# Substitutions in a minibinder against an archaeal DUF2491 family protein

The target is a DUF2491 family protein from Archaea.

Target sequence: MDMGFFDRLFGKKSPATPEDMILANIQAIGLESFPDDEGAVWNVDTIYLDNGVYLVETSPVPHVGYERIRFHLSQPNVSGVMAADYWENGQWNGLFSS

Starting minibinder: MTEKEFAKIVLHMLFRMNLMVALTALEAEELPKEKREEGKELARELIKLAEKAIEKFDNEEFKKDFRRILRSAKRNLKKLEEVDQ

Structure prediction before any mutation:
């Protein structure tokens, strides 16, 4: 709790914003879905809030059949993932919902 | 139906299952045991289907994607099992 002078100087940062937590969450999902030895990286392109739900547009690299995946988060962490969509034919299509 | 169209359908199914398994594994310690068991069952089914897909298709590009999913599924099944040890 108490952030002393030495902590600030040598830097221990925790995620402080929903956006930072979402970025960490998406990276964890990408790594868990496709291990690093396959080179998967999930870029977060857009985060916006729609009626209390975070909509997180991502771009998996390398592509795994879909160029873009959008997550629906009720909260910024992994437990908040309620649904995902994939982009195809100019629209978002449902991938799963809980 | 072309082989490419069929492979895309299979990849869609496996990718969806893999995301659900990965999400379960990431939160495994915080989930109720029943949810962890559901995740293990899904992972076992995913592994079987991915192995079948790899065997069934000759195109190495498709097989590369199926192998990525298989590896993830096996790793996540192990993680889920380890939580219950």
């Amino acid at each position: 709790m108490d952030m002393g002078f030495f902590d600030r100087l040598f830097g221990k940062k925790s995620p402080a914003t929903p956006e930072d937590m979402i970025l960490a969450n998406i990276q964890a999902i990408g790594l868990e879905s496709f291990p690093d030895d396959e080179g998967a990286v999930w870029n977060v392109d857009t985060i916006y809030l729609d009626n209390g739900v975070y909509l997180v547009e991502t771009s998996p690299v390398p592509h795994v059949g879909y160029e873009r995946i959008r997550f629906h988060l009720s909260q910024p962490n992994v437990s908040g993932v309620m649904a995902a969509d994939y982009w195809e034919n100019g629209q978002w299509n449902g991938l799963f919902s809980s | 139906m072309t082989e490419k169209e069929f492979a895309k359908i299979v990849l869609h199914m496996l990718f969806r299952m893999n995301l659900m398994v990965a999400l379960t594994a990431l939160e495994a310690e915080e989930l109720p045991k029943e949810k962890r068991e559901e995740g293990k069952e899904l992972a076992r089914e995913l592994i079987k289907l991915a192995e079948k897909a790899i065997e069934k298709f000759d195109n190495e590009e498709f097989k590369k994607d199926f192998r990525r999913i298989l590896r993830s599924a096996k790793r996540n099944l192990k993680k889920l099992e380890e939580v219950d040890q």

Every structure and binding outcome described here is a computational prediction, not a measurement.

## Step 1: L19F

With L19F, in binder helix 1, predicted affinity decreases sharply. Leu19 rests against target Phe96, and the phenylalanine additionally reaches target Ile29, Ser33, Trp42, Phe71 and Leu95, while binder Met20 loses Phe96. The ring may be too bulky for this mostly hydrophobic pocket, touching more of it without fitting better. The starting design remains the baseline.

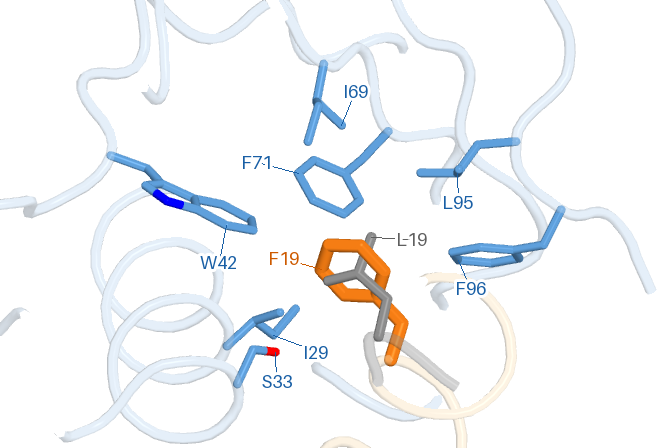
L19F, with the old side chain in gray, the new one in orange and target residues, including Trp42, Phe71 and Phe96, in blue. The close-ups each come from a single predicted structure, whose polar contacts are dashed; the text counts only contacts that most of the models share.

## Step 2: A25H

The A25H variant is predicted to bind much worse. Ala25, in helix 1, only grazes target Glu32, and with histidine there the binder cannot be placed reliably. Lack of room for the ring is one possible cause.

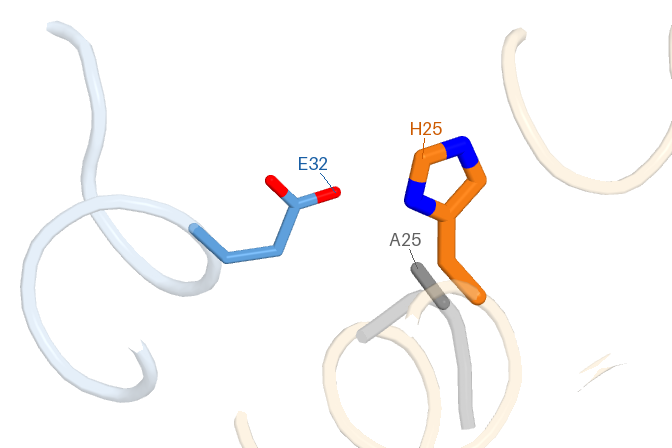
A25H beside target Glu32.

## Step 3: I69R

Predicted affinity increases with I69R, in binder helix 3. Both side chains lie against target Phe34, while binder Arg68 loses its contact with that ring and binder Asn18 its hydrogen bond to the target Ser33 backbone. These contacts do not explain the gain, although a long side chain with a polar tip may suit this site. I69R is carried forward into the baseline.

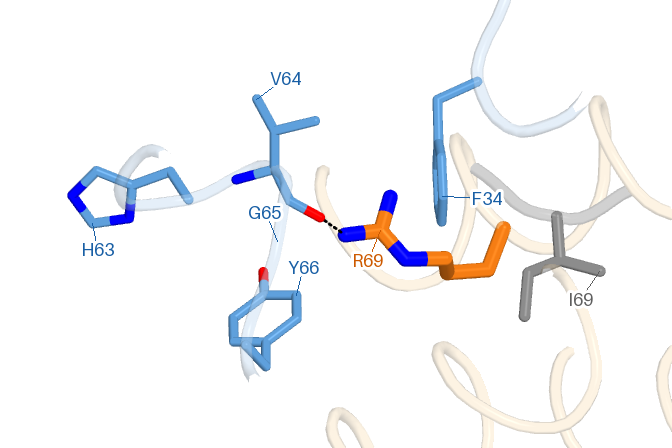
I69R with target Phe34 and the stretch from His63 to Tyr66.

## Step 4: L23V

Shortening a helix 1 side chain with L23V brings a large decrease in predicted affinity. Leu23 touches target Ile29, Val81 and Phe96, whereas valine keeps only Ile29. This hydrophobic patch seems to need leucine's reach, and a salt bridge gained between binder Lys8 and target Glu88 does not compensate.

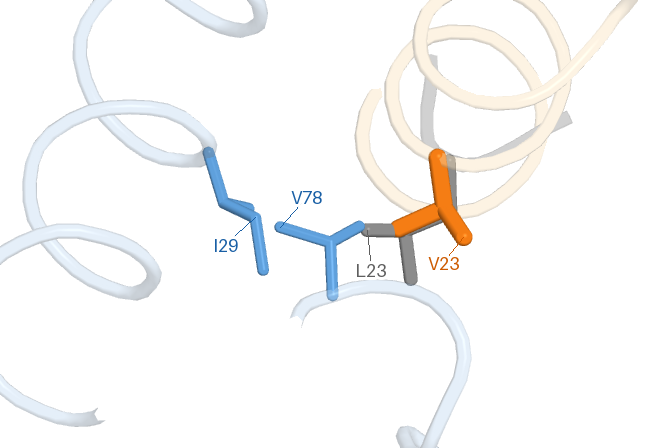
L23V near target Ile29 and Val78, with the old binder laid onto the new pose.

## Step 5: L11I

L11I, also in helix 1, is predicted to bind far worse than the baseline. Leu11 has no persistent target contact here, and isoleucine picks up target Val64, so the contacts offer no explanation. The β-branched side chain may sit less comfortably in the helix.

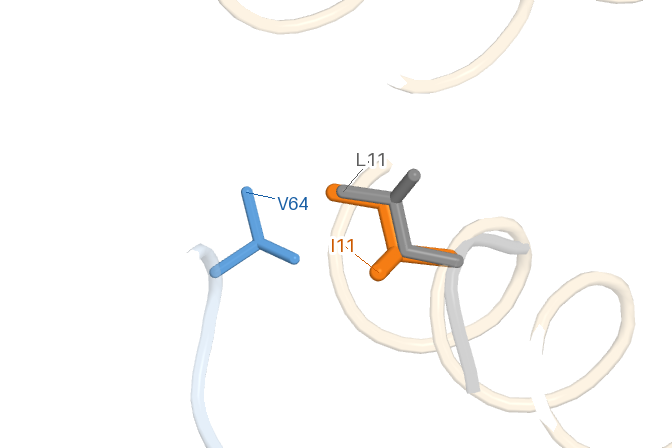
L11I and target Val64, with the old binder superposed on the new pose.

## Step 6: R16T

Predicted affinity decreases steeply with R16T. Arg16, in helix 1, lies along target Leu95, and the threonine variant gives no dependable model of the complex. A short, branched side chain probably cannot replace the packing surface of arginine's long stem.

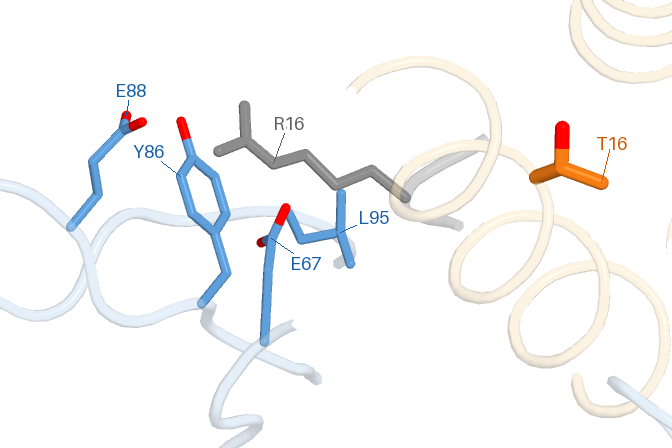
R16T among target Glu67, Tyr86, Glu88 and Leu95, with the variant laid onto the earlier design's pose.

## Step 7: R75I

The helix 3 substitution R75I leaves a design predicted to bind much worse. Arg75 makes a salt bridge to target Glu32, hydrogen-bonds to its backbone and touches target Pro35. Isoleucine retains only the proline contact. Binder Lys8 gains target Glu88, but binder Arg16, Leu23 and Arg69 lose target Leu95, Phe96 and Phe34, respectively. Removing a positive charge beside this acidic stretch may shift how the whole binder sits.

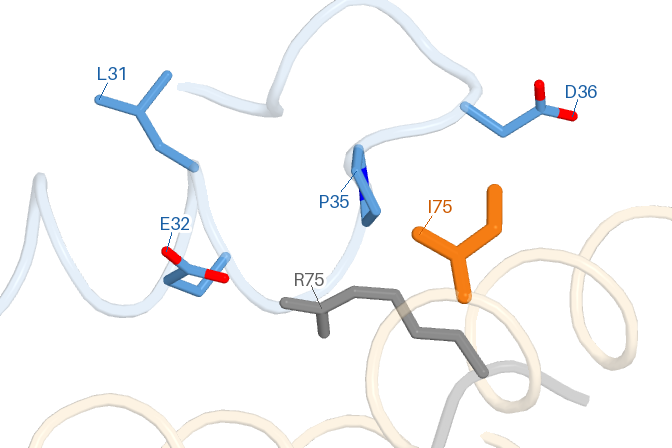
R75I with target Leu31, Glu32, Pro35 and Asp36.

## Step 8: M20F

M20F, in helix 1, greatly decreases predicted affinity. Methionine just brushes target Phe96, while phenylalanine settles against it. Binder Asn76 also gains a hydrogen bond to the target Ser33 backbone, and binder Arg69 leaves target Phe34. Nothing here clearly accounts for so large a loss.

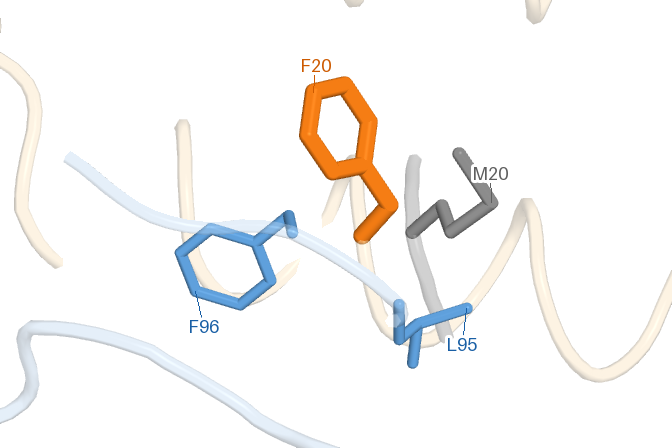
M20F next to target Leu95 and Phe96.

## Step 9: R71Y

With R71Y in helix 3, the design is predicted to bind far worse. Arg71 forms a salt bridge with Asp36 in a target loop, and tyrosine finds no lasting partner. Binder Ser72 also loses its hydrogen bond to the target Ser33 backbone. These polar losses apparently outweigh the contacts that binder Lys8 and Arg16 gain with target Glu88 and Phe96.

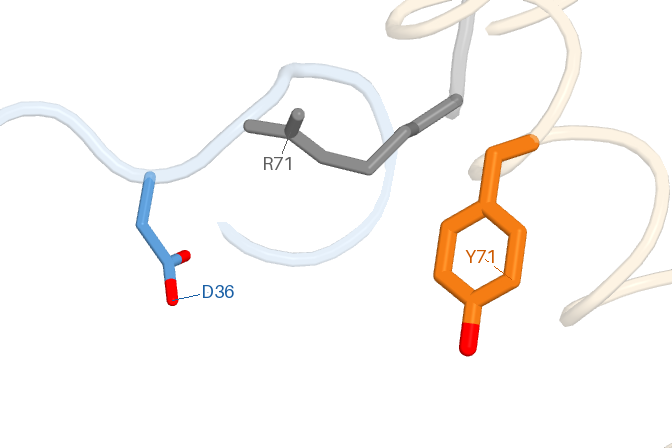
R71Y beside target Asp36.

## Step 10: R71S

Predicted affinity also decreases with R71S, though less severely. The bridge to target Asp36 and binder Ser72's hydrogen bond disappear again, and binder Leu23 and Arg69 lose target Phe96 and Phe34. Binder Lys8 and Arg16 make the same gains as before, and Asn18 meets target Ser33. Since a large and a small neutral residue both fall short, the charge probably matters, with tyrosine's bulk perhaps an added cost.

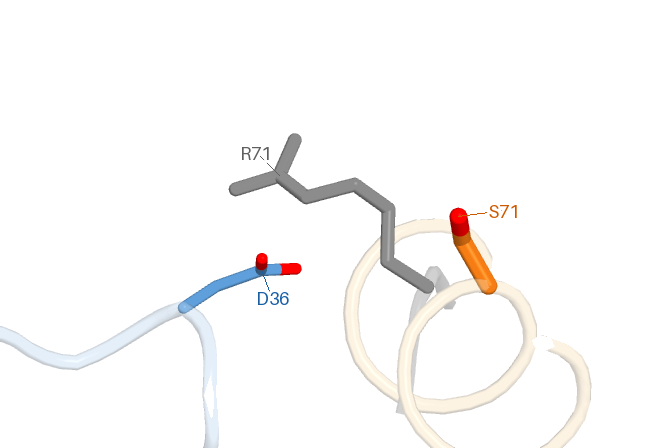
R71S beside target Asp36.

## Step 11: L19D

The L19D design is predicted to bind much worse. In the current baseline, Leu19 nestles against target Trp42 and Phe71, and with aspartate no trustworthy complex emerges. Burying a carboxylate among aromatic rings is likely to be costly. Taken with L19F, this suggests that the pocket selects for both size and hydrophobicity.

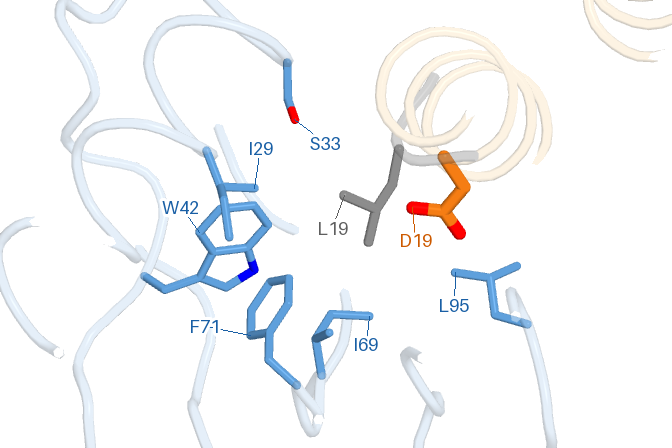
L19D near target Ile29, Trp42, Phe71 and Leu95, with the variant superposed on the earlier design's pose.

## Step 12: R16Q

R16Q causes a large decrease in predicted affinity. Glutamine keeps arginine's contact with target Leu95 and adds a hydrogen bond to its backbone. Binder Lys8 and Arg68 gain target Glu88 and Asp36, while binder Ser72 loses its bond to target Ser33. The local contacts leave the result unexplained, but glutamine and threonine both remove a positive charge, which may matter against an acidic target.

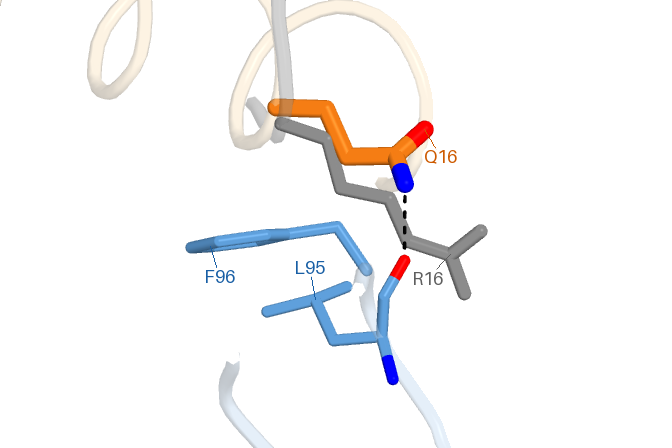
R16Q with target Leu95 and Phe96, the old binder laid onto the new pose.

## Step 13: A22Q

Predicted affinity decreases strongly with A22Q. Ala22, in helix 1, sits against target Glu32 and Ser33, and the glutamine variant has no well-defined binding position. The likely reading is that the binder and target helices approach too closely here for a long side chain.

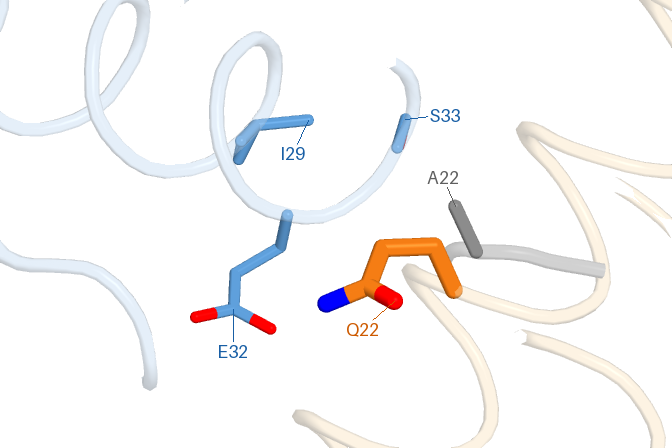
A22Q with target Ile29, Glu32 and Ser33.

## Step 14: F15T

The F15T variant is predicted to bind better. Phe15, in helix 1, contacts target Phe34, Trp42, Val64, Tyr66 and Ile69. Threonine touches just target Tyr66 and Leu95, but hydrogen-bonds to the tyrosine. Binder His12 gains a hydrogen bond to target Tyr86 and binder Lys8 bridges to target Glu88, while binder Arg69 leaves target Phe34.

Removing the ring may let this part of the helix settle into a better polar network. The Lys8 bridge is unlikely to be the whole explanation, since it also appears in several poorer variants. F15T joins I69R in the baseline.

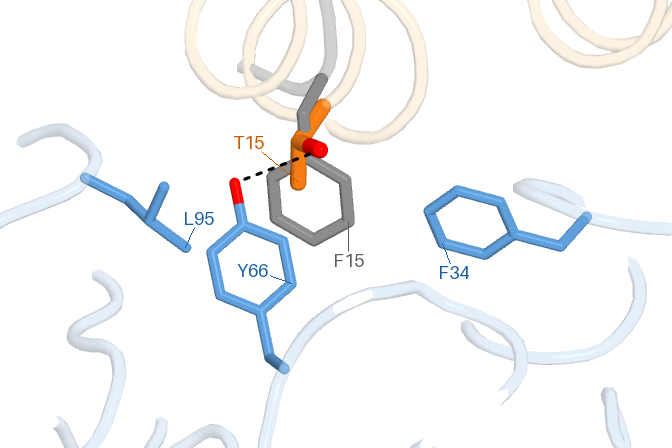
F15T with target Phe34, Tyr66 and Leu95, the old binder superposed on the new pose.

## Step 15: L11K

Against this new baseline, L11K is predicted to bind far worse. Leu11 now leans on target Tyr66. Lysine keeps that contact and hydrogen-bonds to the target Gly65 backbone, while binder Met20 gains target Phe96 and binder Arg69 bonds to the target His63 backbone. However, binder His12 loses its packing with Tyr66 and its bond to target Tyr86, and binder Thr15 loses its bond to Tyr66. Disturbing this network plausibly costs more than the new contacts return.

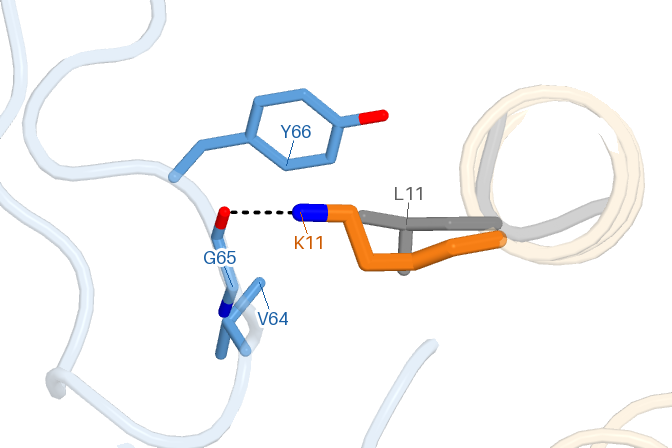
L11K alongside target Val64, Gly65 and Tyr66.

## Step 16: L26S

A steep decrease in predicted affinity follows L26S. Leu26, late in helix 1, spans target Ala28, Ile29, Glu32 and Val78, and with serine the binder's placement becomes uncertain. A small hydroxyl side chain presumably cannot cover this largely nonpolar surface.

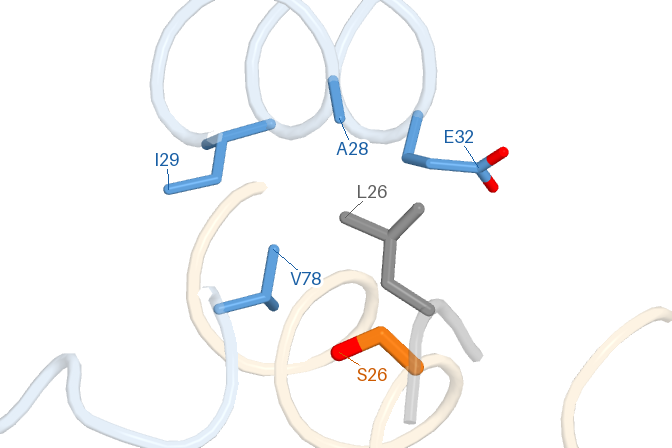
L26S with target Ala28, Ile29, Glu32 and Val78.

## Step 17: K8T

With K8T, early in helix 1, the design is predicted to bind much worse. Lys8 pairs with target Glu88, and the variant yields no reliable bound arrangement. Threonine has neither the charge nor the length for that salt bridge, which may secure this end of the helix.

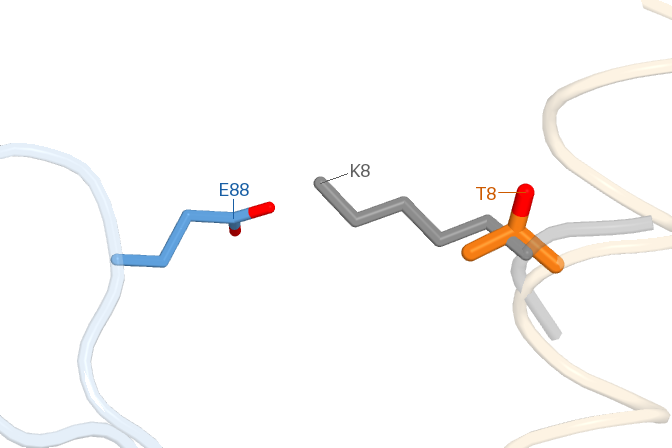
K8T and target Glu88, with the variant laid onto the earlier design's pose.

## The final design: I69R and F15T

The best design carries I69R and F15T. It is predicted to bind far better than the starting design, and its interface is modelled with confidence.

Final sequence: MTEKEFAKIVLHMLTRMNLMVALTALEAEELPKEKREEGKELARELIKLAEKAIEKFDNEEFKKDFRRRLRSAKRNLKKLEEVDQ

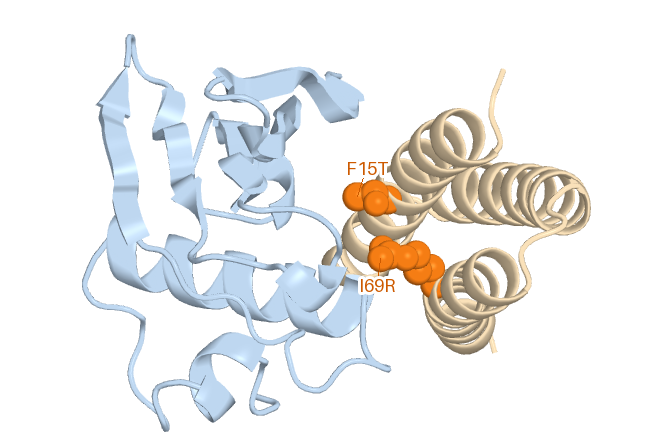
The whole final complex, with the target in pale blue, the binder in pale orange and the side chains changed by F15T and I69R as orange spheres.

## What this target wants from a binder

The predictions favor a helix 1 with closely fitted aliphatic side chains at its center. Binder Leu19 meets target Phe71 and Phe96, Leu23 meets target Ile29 and Val81, and Leu26 covers the patch around target Ile29 and Val78. Alanine is favored over the larger residues tried at binder positions 22 and 25, beside target Glu32.

Earlier in that helix, they favor polar partners. Binder Lys8 pairs with target Glu88, His12 bonds to target Tyr66 and Tyr86, and the small Thr15 also bonds to Tyr66. Binder Leu11 and Arg16 flank this network, against target Tyr66 and Leu95.

On helix 3, positive charge is favored. In the final model, binder Arg69 bonds to the target Val64 backbone, Arg75 and Lys79 bridge to target Asp36 and Glu32, and the neutral Asn76 bonds to the Glu32 backbone. Binder Arg71 is preferred over both replacements tried, although its salt bridge is absent from the final model.

The predictions argue against shrinking or charging the central leucines, replacing Leu11 with isoleucine or lysine, placing phenylalanine at binder position 19 or 20, and removing the positive charges at 8, 16, 71 or 75. Added contacts alone are a poor guide, since several substitutions touch more of the target and are still predicted to bind much worse.